# A two-helix minibinder against acyl carrier protein

The starting design is an 80-residue minibinder that lays two helices against its target, an acyl carrier protein from Eubacteriales.

Target sequence: MMKTLRERVLQILQEVRHDVDFEKETKLIDDGILDSFDIIAVVSELNENFEIEITADELEPENFNTLDAVVELVESLQ

Starting design: SPYLRKERREAKRALKMFKKLIAGFKKKIRDVIEASGGNPGPAEQALVDKNKRSLAWIQIGKAKAKRFIAMLTRMIAAND

The two are predicted to dock like this:
Amino acid sequence: MMKTLRERVLQILQEVRHDVDFEKETKLIDDGILDSFDIIAVVSELNENFEIEITADELEPENFNTLDAVVELVESLQ
Amino acid sequence: SPYLRKERREAKRALKMFKKLIAGFKKKIRDVIEASGGNPGPAEQALVDKNKRSLAWIQIGKAKAKRFIAMLTRMIAAND
């Protein structure tokens, strides 16, 4: 079954933290829902699955606070 | 246990990423200071401070990854 980019990103996030409702959260970083260990696990999976390179230049709360922000980041680096 | 070894490999990959990102944030701080001639103004200092906070946050995650790898290593040894 073909998955959208958003669905693929959501699956990666859920694999790292299955206890988080990524569709509803808007402050994943700002509220400390994801810590830096979680974020690096996410970044590693995103880089591998999408063949992109997320670096320190991209590690900002605005890029990771919401599912849609993460999707936009991935899209911008493809 | 192949499961435990898989988890440890993934954690070691994350540790490698932490080290790379730490180097990246350190470089960003150095570049701002160098561009200011060693005397950052208020906006440049704000960028330095922001990157120092990011660096500290990443180093916490690195420490957690190191502890997790050590734990997995002990668990693997106990199951061999």

On binder helix 1, M17, F18 and L21 gather around target I40. On helix 2, W57 and G61 meet target S36, while K50 and K64 pair with acidic target side chains. All structures and binding outcomes here are computed, and none is measured.

Each variant edits the binder and is compared with the reference, the best design so far.

## Helix 2 and the middle of helix 1

Problem: What does G61A, in helix 2, do?

Solution: The predicted effect is strongly negative. The backbone of G61 hydrogen-bonds to target S36, and with alanine no reliable pose emerges. This close approach may leave no room for even a methyl group.

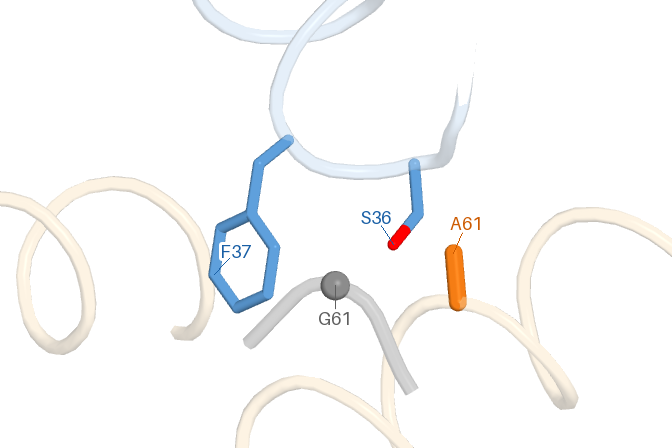
G61A near target S36 and F37, with the old side chain gray, the new one orange and target residues blue. Here and below, any dashes link polar atoms that lie close in one sampled model; the text follows the consensus of the predictions, so the two can differ.

Problem: How does A78E, at the end of helix 2, fare?

Solution: It ranks about level and is not kept. Neither residue holds a contact with the target, although binder K28 gains a salt bridge to target E60.

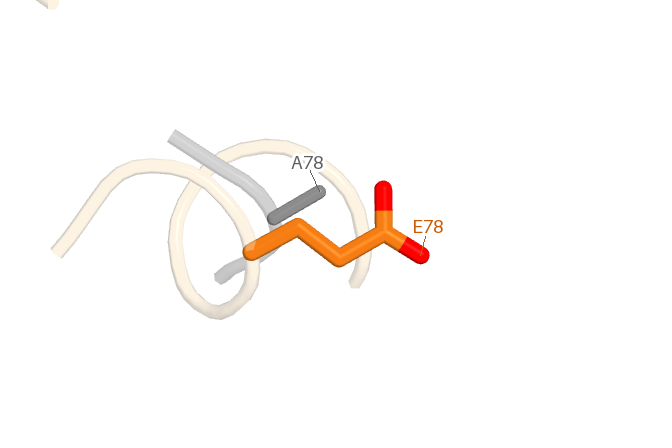
A78E, with no target residue close enough to draw.

Problem: Where does R13F, in helix 1, rank?

Solution: Far lower. R13 only grazes target S44 and E48, yet the variant cannot be placed with confidence. Such light contacts explain little, though a positive charge may suit this acidic neighborhood.

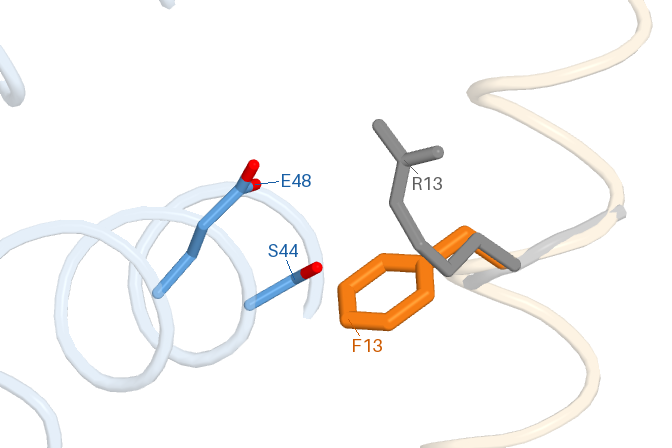
R13F laid onto the reference pose, near target S44 and E48.

Problem: What follows from G61I?

Solution: The variant is far inferior by the score. Its pose is uncertain, plausibly because a branched side chain obstructs the backbone's approach to target S36.

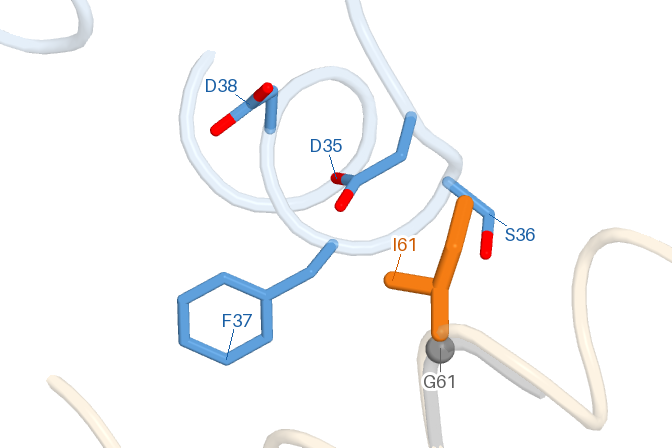
G61I laid onto the reference pose, near target D35, S36, F37 and D38.

## The central patch and its rim

Problem: How do K20V in helix 1 and I58M in helix 2 fare together?

Solution: The predicted effect is neutral, and neither is kept. Valine gives up the salt bridge from K20 to target E53. Position 58 trades packing against target I40 and L59 for S36, while binder W57 picks up target I29. Gains and losses may offset each other.

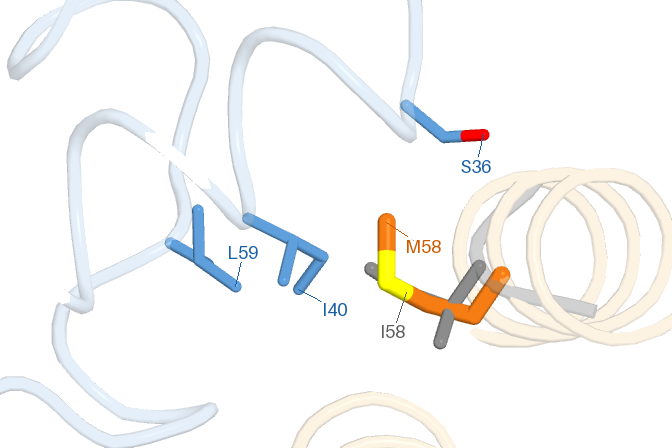
I58M with target S36, I40 and L59.

Problem: How does G61M compare with the reference?

Solution: It ranks far lower. Methionine is flexible, but it too yields no dependable pose, suggesting that the contact with target S36 needs glycine's small size.

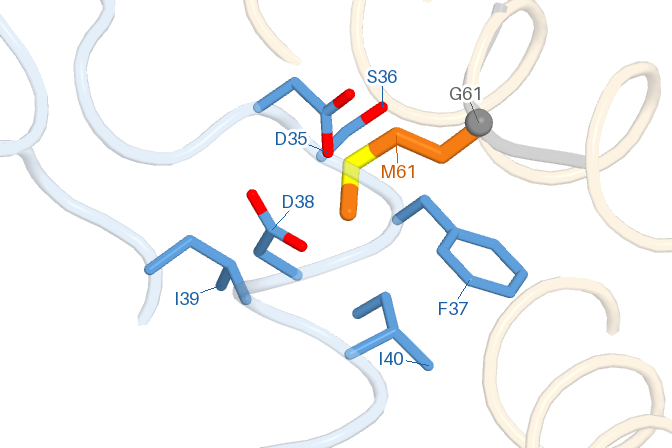
G61M laid onto the reference pose, near target residues D35 through I40.

Problem: What happens with K28Y in helix 1 plus K64R in helix 2?

Solution: The pair has a large negative predicted effect. K28 hydrogen-bonds to the backbone of target A56 and pairs with D57, while K64 pairs with target D35 and rests against F37. The variant has no trustworthy pose. Tyrosine removes a charge and arginine keeps one, but neither edit is tested alone.

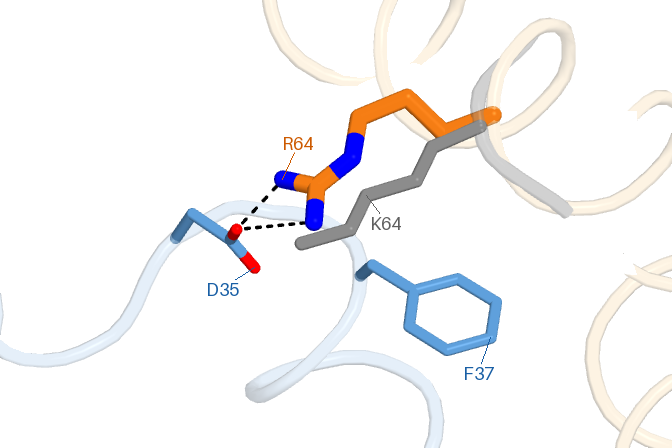
K64R with target D35 and F37.

Problem: What does W57T, in helix 2, do?

Solution: By the score, it is much inferior. W57 covers target D35, S36 and I39, and its backbone hydrogen-bonds to S36. With threonine the placement becomes uncertain, perhaps because so short a side chain cannot span that surface.

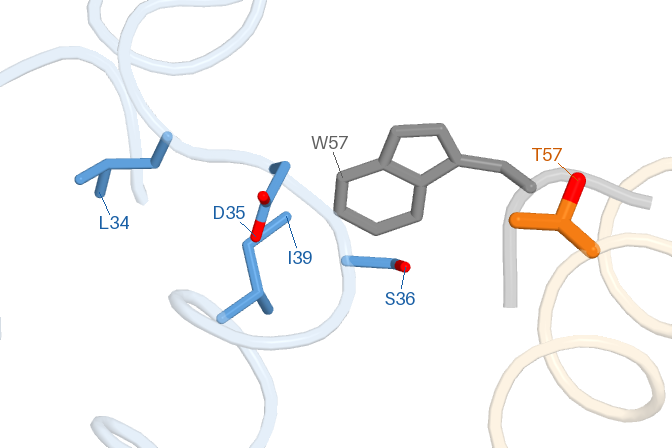
W57T with target L34, D35, S36 and I39.

Problem: Where does W57N rank?

Solution: Far lower, again without a reliable pose. Asparagine, like threonine, is small and polar, and hydrogen-bonding ability seems a poor substitute for tryptophan's broad ring.

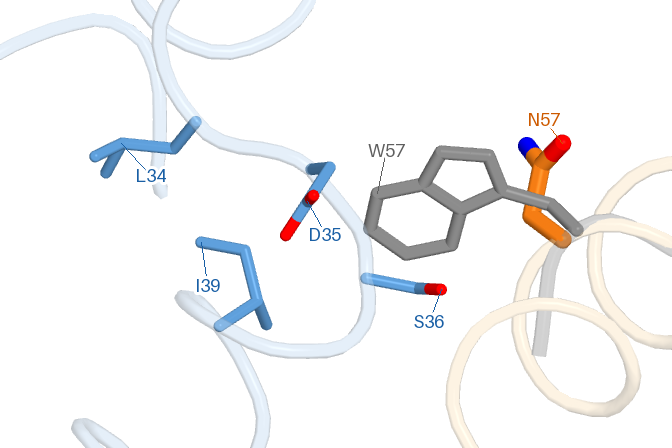
W57N laid onto the reference pose, near target L34, D35, S36 and I39.

## The two ends of the interface

Problem: What comes of combining E10I in helix 1 with F68V in helix 2?

Solution: The predicted effect is strongly positive, and this variant becomes the reference. E10 has no lasting contact, whereas I10 lies against target E45, possibly easing repulsion between the acids. V68 packs against target F37, which F68 only brushes. Binder K6 gains a salt bridge to target E15, and binder A11 and A14 reach target F37 and A41, respectively, though W57 loses its packing with target D35. The credit belongs to the pair.

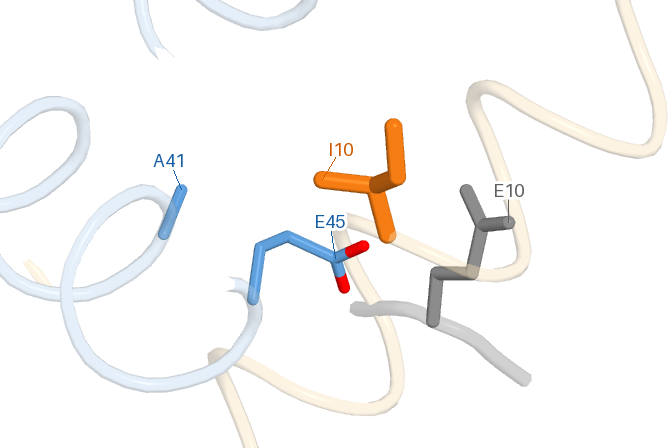
E10I with target A41 and E45.

Problem: How does F25L, in helix 1, fare?

Solution: It is roughly equal by the score, so F25 stays. Leucine loses the ring's contact with target A56, which therefore appears to contribute little.

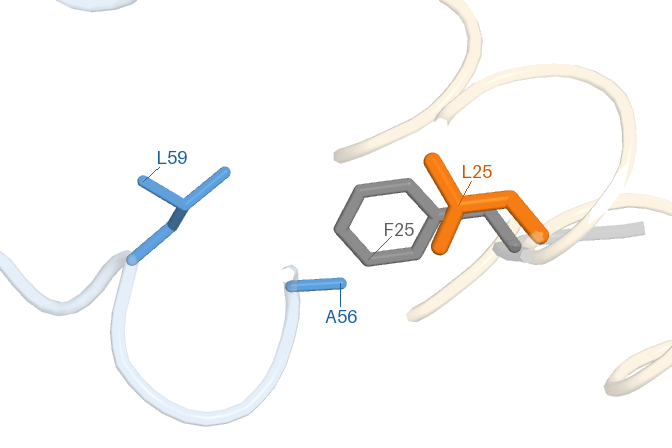
F25L with target A56 and L59.

Problem: What do I10H and F25Y do together?

Solution: The variant ranks far lower. Y25 keeps the contact with target A56, but H10 merely skims target E45. Binder K6, A11 and R13 lose, respectively, the salt bridge to target E15 and packing against target F37 and E48. These losses cluster around position 10, hinting at histidine, though the edits are not separated.

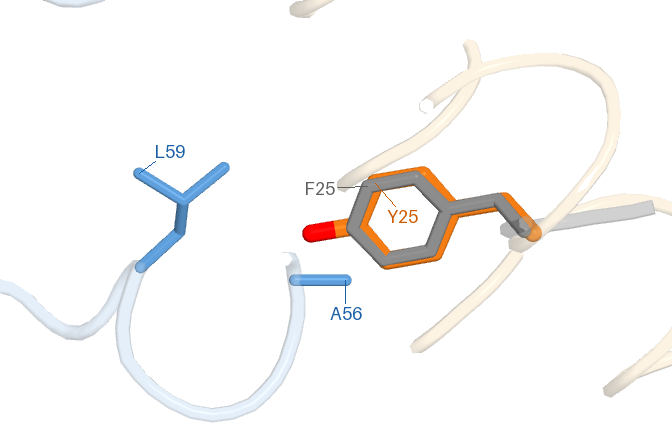
F25Y with target A56 and L59.

Problem: What is the effect of E7R, early in helix 1?

Solution: It is superior by the score and is carried forward. E7 hardly reaches target H18, whereas R7 hydrogen-bonds to the backbone of target E15. A long, positive hydrogen-bond donor probably suits this acidic target. The gain comes despite binder K28 losing its salt bridge to target D57.

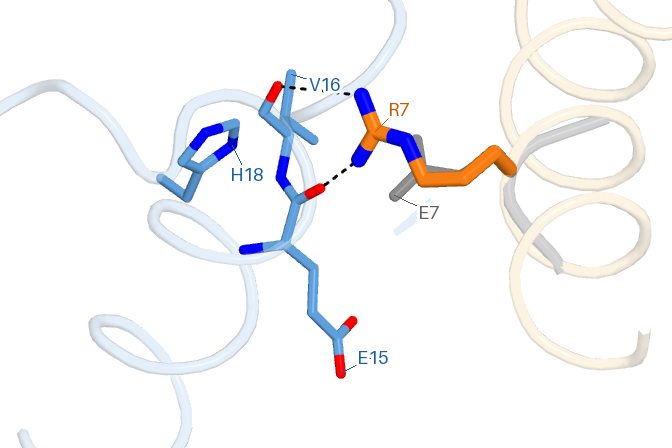
E7R with target E15, V16 and H18.

## Along the target helix from S36 to E48

Problem: How does R13N in helix 1 fare alongside A65W in helix 2?

Solution: The predicted effect is strongly negative. In this reference, R13 packs against target S44 and E48 and forms salt bridges with E45 and E48. N13 offers only hydrogen bonds, to target S44 and E48. W65 retains alanine's contact with target F37, adding a hydrogen bond to its backbone and packing against A41. Binder L21, F25 and K28 gain contacts, but A11 and F18 lose target F37, and F18 also loses target S36. Lost charge, added bulk or both could be responsible.

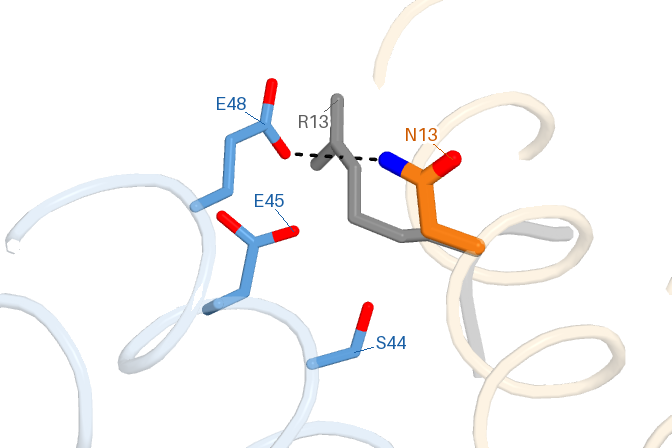
R13N with target S44, E45 and E48.

Problem: Where does R13Y rank on its own?

Solution: Much lower. The pose shifts, and Y13 lies against target I40, with arginine's salt bridges gone. Binder K6 and R7 let go of target E15, A14 swaps target A41 for F37, and W57 regains target D35. Together with R13F, this suggests that an aromatic ring cannot stand in for the positive charge.

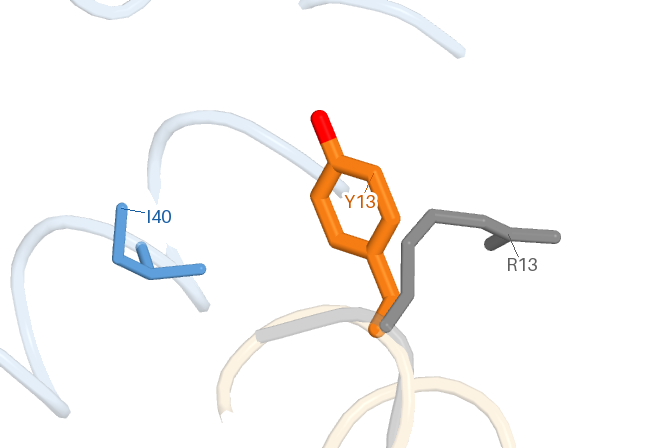
R13Y near target I40, with the old binder laid onto the new pose.

Problem: What does F18A, in helix 1, do?

Solution: It ranks higher and becomes the reference. F18 touches target S36, F37 and I40, and alanine keeps only I40. However, binder R13 gains a backbone hydrogen bond to target S44, A14 reaches target F37, and L21 exchanges target A56 for T55. Removing the ring may let helix 1 settle more snugly.

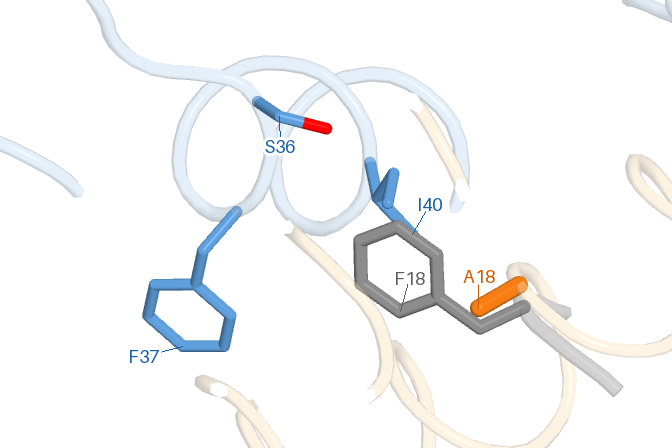
F18A with target S36, F37 and I40.

## The whole interface

The best design carries E7R, E10I, F18A and F68V. It ranks far higher than the start, and its interface is predicted with confidence.

Final design: SPYLRKRRRIAKRALKMAKKLIAGFKKKIRDVIEASGGNPGPAEQALVDKNKRSLAWIQIGKAKAKRVIAMLTRMIAAND

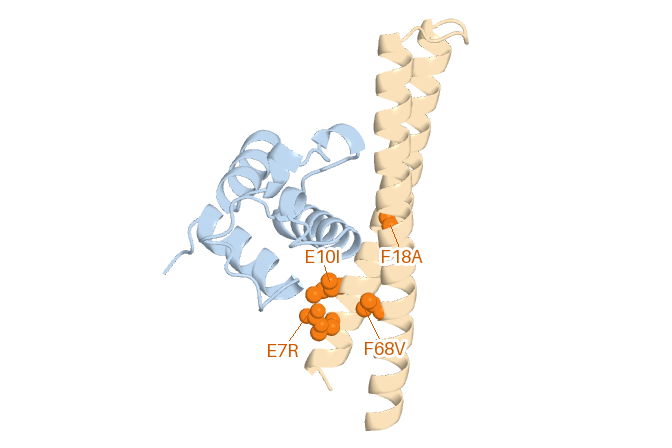
The final complex, with the target pale blue, the binder pale orange and side chains that differ from the start as orange spheres.

The predictions favor a nonpolar center, with binder A14, M17, A18, L21 and I58 around target I40, and compact A11, A65 and V68 against target F37. Beside target S36, they favor glycine at binder position 61 and tryptophan at 57.

Around this center, the preferred design meets the target's acids with positive side chains: K6 and R7 at target E15, R13 at target E45 and E48, and K28, K50 and K64 at target D57, E60 and D35, respectively. Isoleucine at 10 is favored in combination with valine at 68, and alanine is preferred to phenylalanine at 18. The predictions argue against enlarging G61, replacing W57 with a small polar residue, or removing the charge of R13.